Biochemist: The target is a DUF1684 domain-containing protein from a Chloroflexota bacterium, possibly just one domain of it.

Target sequence: MLSPRWFTYEPRFRFTSTIEPDLAQLALGSTRERERSAERLGWFDLVIGGVDCRLAVTRLLEPGVPKDSLQIFFRDLTTGEETYGLGRYLDLEEAGEGSYVVDFNRAYNPACAYSPHYNCPVPPAENRLEVAVTAGEMTPR

Our 66-residue minibinder starts as: MLELIEKELKKVKKNLSEKAIKKVLKFAMISIEDFDPKEVKEAVKVLVELGIARVEIYEKQEKLEQ

Predicted complex (target, then binder):
């Protein structure tokens, strides 16, 4: 199994934000022929590295996934270079009062980075950030 | 599937917090929707190992935040 690698922790990639509601059904692409069923709850609007970014906040609609489990599936300017070519995932934690911790230092690779045996969701097109997010997990070695 | 993941998790780590266990379980469920039955056990074992490694990194980051 390849060895995990991580960027040095960088506080500038940690945010707290509220979700701007915008409900929609999504059919996420995947690493296999079968689409992954999801719901977009809304958006985070963040300024990352001086760049205005908008990120869809997603909930997978599949058995075993908790209903309050919110995620961001994203790509950025490091994707396919320093970081894994599919993109990376981020699990959201509540910060209270309707706010969420959005900490890219905790961004992690899909299991597909380590083995072809998985069916991994592909980030939606709107979650391609035009900034280099040099935080979180890197391409494994 | 969930039962198999829980079984493999018990084999690998006994001292995980309830929060860490939930993170590992969620990671596994995201990743292994429709597996080849022949490879399920090995795939689950890898997911559990990756999930545990990720929890360890997060704990190190939390120390740096303080």
């Amino acid at each position: 199994m390849l060895s995990p690698r991580w960027f040095t922790y960088e506080p500038r990639f940690r945010f707290t934000s509220t979700i701007e509601p915008d409900l929609a059904q999504l059919a996420l692409g995947s690493t296999r022929e079968r689409e992954r069923s999801a719901e977009r709850l809304g958006w985070f609007d963040l300024v990352i590295g001086g760049v205005d970014c908008r990120l869809a906040v997603t909930r997978l609609l599949e058995p075993g996934v908790p209903k309050d489990s919110l995620q961001i599936f994203f790509r950025d300017l490091t994707t396919g270079e320093e970081t894994y070519g599919l993109g990376r995932y981020l699990d959201l934690e509540e910060a209270g009062e309707g706010s969420y911790v959005v900490d890219f230092n905790r961004a992690y690779n899909p299991a597909c980075a380590y083995s072809p045996h998985y069916n991994c969701p592909v980030p939606p097109a709107e979650n391609r950030l035009e900034v280099a997010v040099t935080a979180g997990e890197m391409t494994p070695r | 599937m969930l039962e198999l993941i829980e079984k493999e998790l018990k084999k690998v780590k006994k001292n995980l917090s309830e929060k860490a266990i939930k993170k590992v379980l969620k990671f596994a469920m995201i990743s292994i929707e429709d597996f080849d039955p022949k490879e399920v056990k090995e795939a689950v074992k890898v997911l559990v190992e990756l999930g545990i490694a990720r929890v360890e990194i997060y704990e190190k980051q939390e120390k740096l935040e303080q």

Where does it sit?

Structural biologist: Its second and third helices and their connecting loop cover a site made largely of target loops, rich in aromatic and charged residues. All structures and outcomes here are computed, with no experiment behind them.

Biochemist: Is predicted binding lost with L64Q?

Structural biologist: No, it's preserved. Near the end of binder helix 3, glutamine lies against target Tyr9 as leucine does, so a hydrophobic side chain seems optional. The starting design remains the incumbent, our best so far.

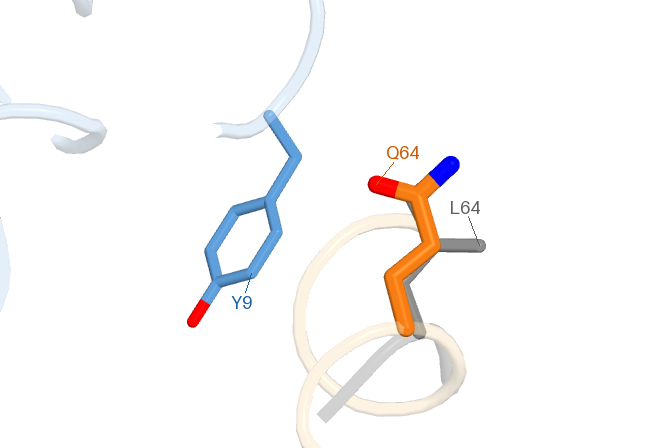
L64Q beside target Tyr9, with the old side chain gray, the new one orange and target residues blue. In every panel, a dashed line is a polar contact in that particular model; a bond that most other predictions lack is treated as absent in the text.

Biochemist: Is the expected effect of R54P enhancing, neutral or detrimental?

Structural biologist: Severely detrimental. Binder Arg54 rests on target Trp6 and Tyr108, whereas the proline variant cannot be reliably placed on the target. Proline lacks a backbone NH and probably disrupts helix 3.

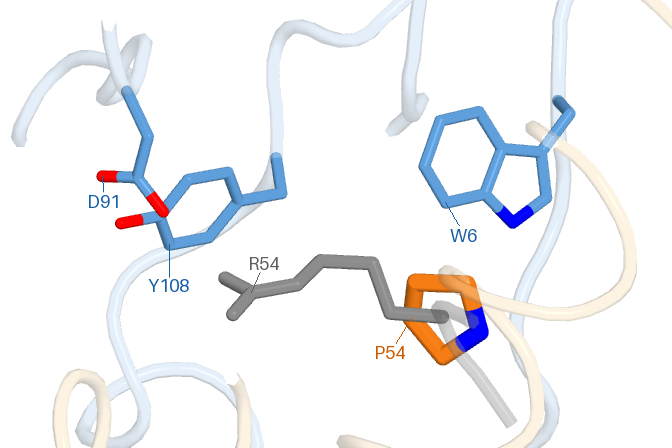
R54P with target Trp6, Asp91 and Tyr108.

Biochemist: Is the binder improved by I57Q?

Structural biologist: It appears so, and this variant becomes the incumbent. Both side chains reach from helix 3 to target Trp6. Elsewhere, binder Arg54 and Tyr58 leave Trp6, Met29 moves from target Gly64 to Val65 and Pro66, and Ile30 gains target Phe73. The benefit may come from that resettling.

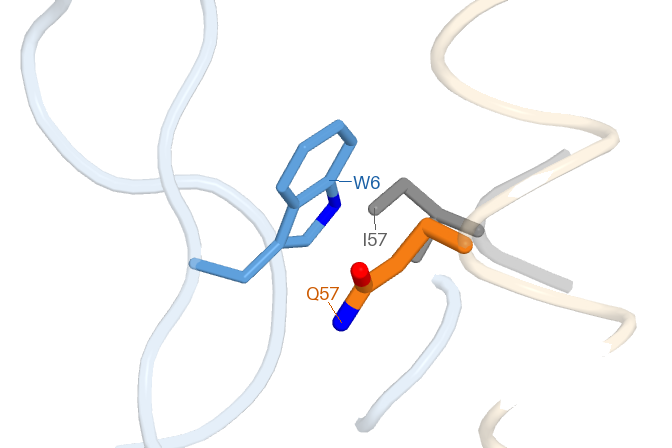
I57Q beside target Trp6.

Biochemist: Does L50I make the modelled binder stickier?

Structural biologist: Yes, stickier, so we carry it forward. This helix 3 position keeps target Met1, Pro4 and Tyr114, while binder Ala53 gains Pro4 and Arg54 regains Trp6, though it loses a hydrogen bond to target Asn109. Isoleucine's branching may seat the helix better on this hydrophobic patch.

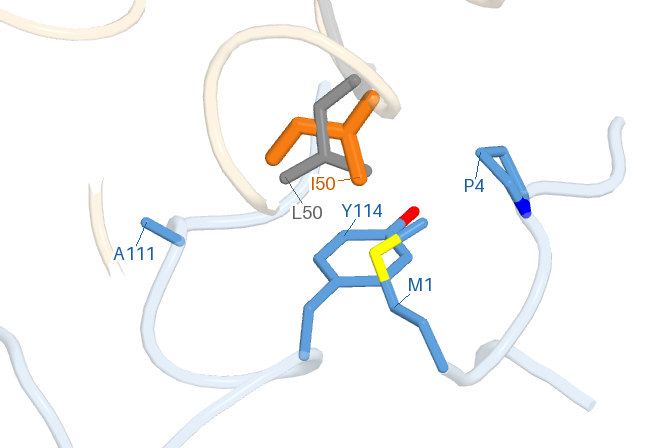
L50I among target Met1, Pro4, Ala111 and Tyr114.

Biochemist: Should the F27Y variant bind worse than the incumbent?

Structural biologist: Yes, far worse in the prediction. Either ring on binder helix 2 meets target Tyr108, but binder Lys23 loses its salt bridge to target Glu93. The added hydroxyl may be hard to accommodate, though the contacts don't establish why the drop is so large.

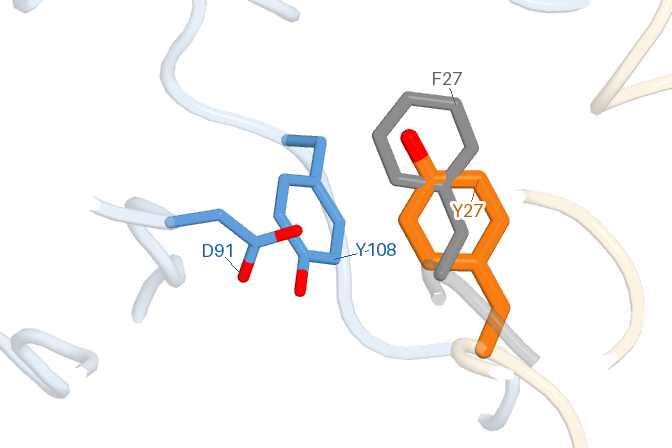
F27Y with target Asp91 and Tyr108.

Biochemist: What does E65Q do to predicted affinity?

Structural biologist: Nothing meaningful, so the incumbent stands. At the tip of helix 3, glutamine keeps target Tyr9, gives up the salt bridge to target Arg14, and replaces an unfavorable approach to target Asp103 with a hydrogen bond. Those changes plausibly cancel.

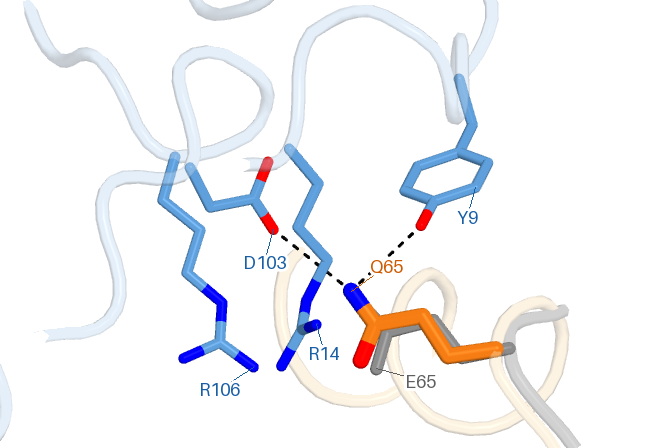
E65Q with target Tyr9, Arg14, Asp103 and Arg106.

Biochemist: Is binding lost with F35V?

Structural biologist: No, it's predicted to strengthen, giving a new incumbent. In the binder's loop, phenylalanine touches target His117 and Tyr118, and valine only Tyr118. Neighboring Asp34 gains a hydrogen bond to target Asn119, so the smaller side chain may let the loop settle better.

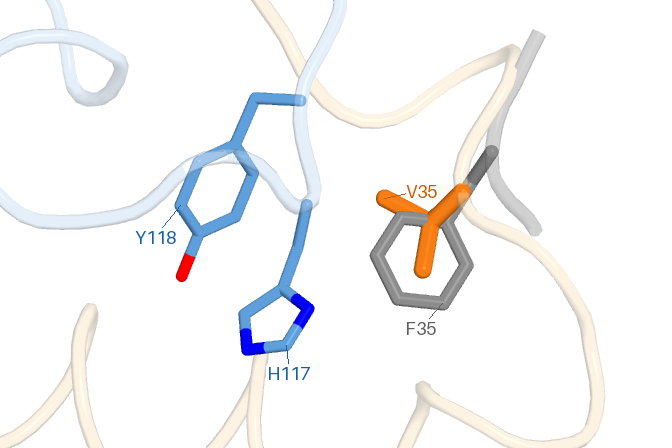
F35V beside target His117 and Tyr118.

Biochemist: How would you classify the computed effect of S31V?

Structural biologist: Neutral, so serine stays. At the end of helix 2, valine retains target Tyr118 and the backbone hydrogen bond with Asn119, which needs no particular side chain. It also reaches target Cys120, but binder Glu33 loses its salt bridge to target Arg34.

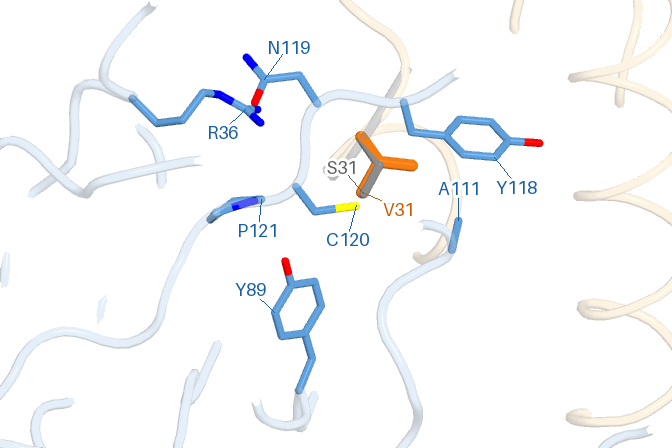
S31V with target residues including Tyr118, Asn119 and Cys120.

Biochemist: Does A53G improve the binder?

Structural biologist: It appears not; predicted binding hardly changes, and we keep alanine. Its methyl on helix 3 touches target Pro4, while glycine makes no lasting contact. Binder Ile50 also shifts from Pro4 to target Ala111, suggesting that Pro4 is dispensable.

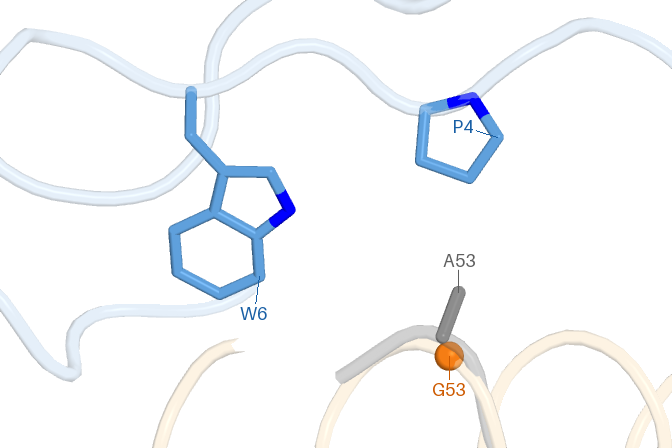
A53G near target Pro4 and Trp6.

Biochemist: Is the D34L variant expected to be stickier?

Structural biologist: No, much less sticky. Asp34, in the binder's loop, forms a salt bridge with target Arg34, a hydrogen bond with Asn119 and a backbone hydrogen bond with Arg32. Leucine loses them all and merely grazes target His117. A nonpolar side chain seems ill suited to this positively charged patch.

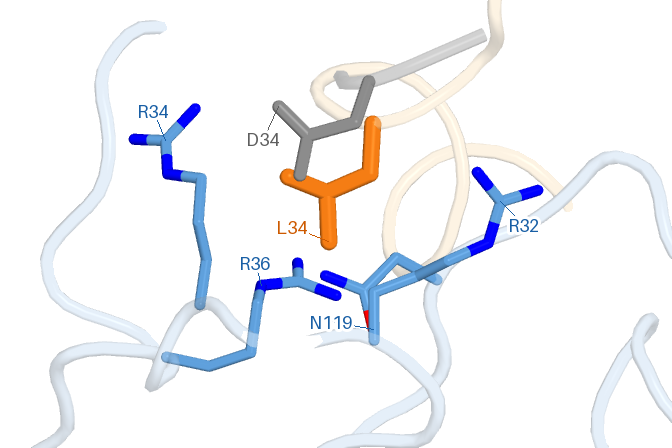
D34L with target Arg32, Arg34, Arg36 and Asn119.

Biochemist: Should F27L bind worse than the incumbent?

Structural biologist: Yes, the prediction is far worse. Leucine keeps target Tyr108 and adds Ala111, while binder Met29 loses target Val65 and Arg54 loses Trp6. Hydrophobicity alone seems insufficient here; the shorter, branched shape may fit poorly.

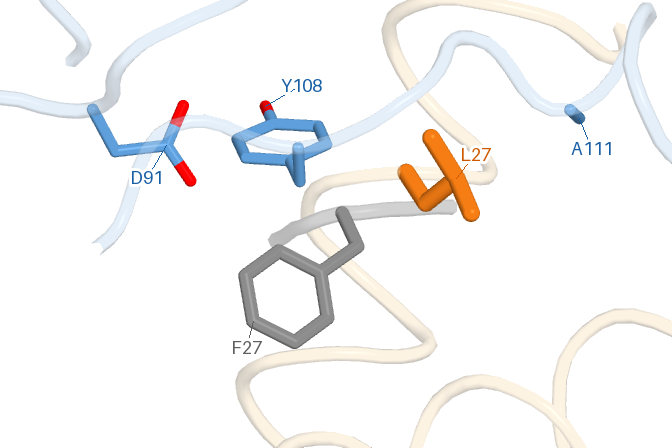
F27L with target Asp91, Tyr108 and Ala111.

Biochemist: What does K26N do to computed affinity?

Structural biologist: It holds steady, and lysine stays. Lys26 on binder helix 2 leans on target Asp91 without a salt bridge, while the shorter asparagine only brushes Asp91 and Tyr108. That contact probably contributes little.

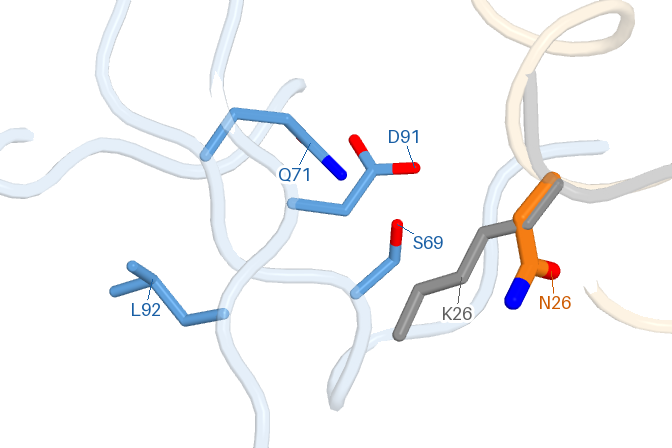
K26N with target Ser69, Gln71, Asp91 and Leu92.

Biochemist: Is binding lost with R54L?

Structural biologist: Yes, predicted binding declines. Leucine preserves the packing against target Trp6 and Tyr108, but not the salt bridge that arginine makes to target Glu137 in the incumbent. The charge probably matters, although contacts along binder helix 2 shift too.

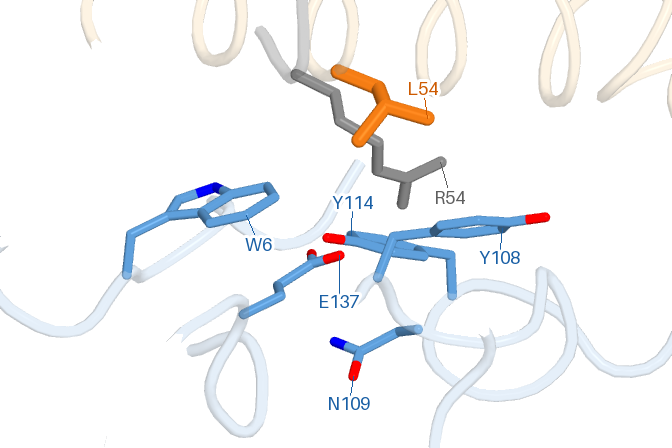
R54L with target residues including Trp6, Tyr108 and Glu137.

Biochemist: Is V46L predicted to be enhancing, neutral or detrimental?

Structural biologist: Neutral, so valine remains. On helix 3, leucine keeps target Tyr118 and swaps Met1 and Ser115 for Tyr114. This surface seems to accept either hydrophobic shape.

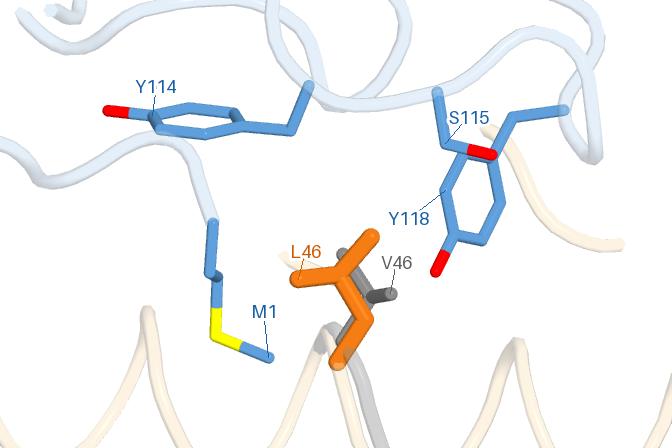
V46L among target Met1, Tyr114, Ser115 and Tyr118.

Biochemist: Is the binder improved by Q61L?

Structural biologist: It appears not; predicted binding is similar, and glutamine stays. On helix 3, leucine keeps target Tyr9 and Asn105 and adds Arg106, but cannot hydrogen-bond to the Asn105 backbone. Arg106 also changes salt-bridge partner, from binder Glu62 to Glu65. Extra packing may offset the lost hydrogen bond.

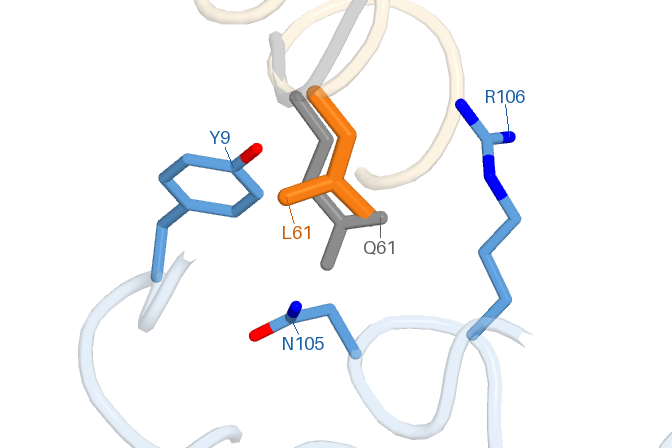
Q61L with target Tyr9, Asn105 and Arg106.

Biochemist: Does F27M make the modelled binder stickier?

Structural biologist: No, about equally sticky, so phenylalanine stays. Methionine holds target Tyr108, and binder Ile32 gains target Tyr118. Tyrosine and leucine also touch Tyr108, so that contact cannot explain the differences. Perhaps flexible, nonpolar methionine adapts to the space phenylalanine fills.

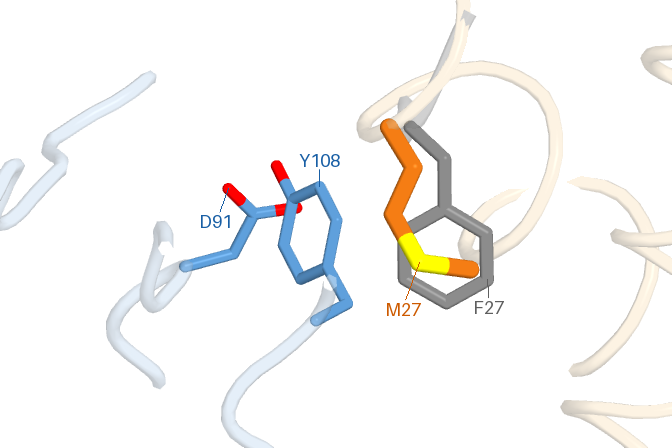
F27M with target Asp91 and Tyr108.

Biochemist: Which design comes out best overall?

Structural biologist: The one carrying the substitutions I57Q, L50I and F35V. Its interface is confidently modelled, and its predicted binding is far better than at the start.

Final sequence: MLELIEKELKKVKKNLSEKAIKKVLKFAMISIEDVDPKEVKEAVKVLVEIGIARVEQYEKQEKLEQ

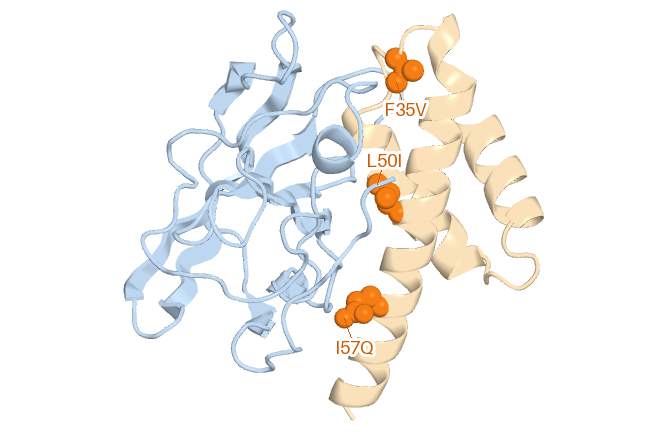
The final complex, with the target pale blue, the binder pale orange and side chains differing from the start as orange spheres.

Biochemist: So what does this target want from a binder?

Structural biologist: The predictions favor aspartate at binder position 34, facing target Arg34 and Asn119, and arginine at 54, lying on target Trp6 and Tyr108 while pairing with Glu137. Position 27 suits phenylalanine or methionine against Tyr108.

They also prefer valine to phenylalanine at binder position 35 beside target Tyr118, isoleucine to leucine at 50 on the Met1, Pro4 and Tyr114 patch, and glutamine to isoleucine at 57 by Trp6. Binder Ile30 packs extensively against the target but is never varied. Positions 26, 31, 46, 53, 61, 64 and 65 each tolerate the one alternative tried.

The predictions argue against proline at binder position 54, leucine in place of the charges at 34 or 54, and tyrosine or leucine at 27.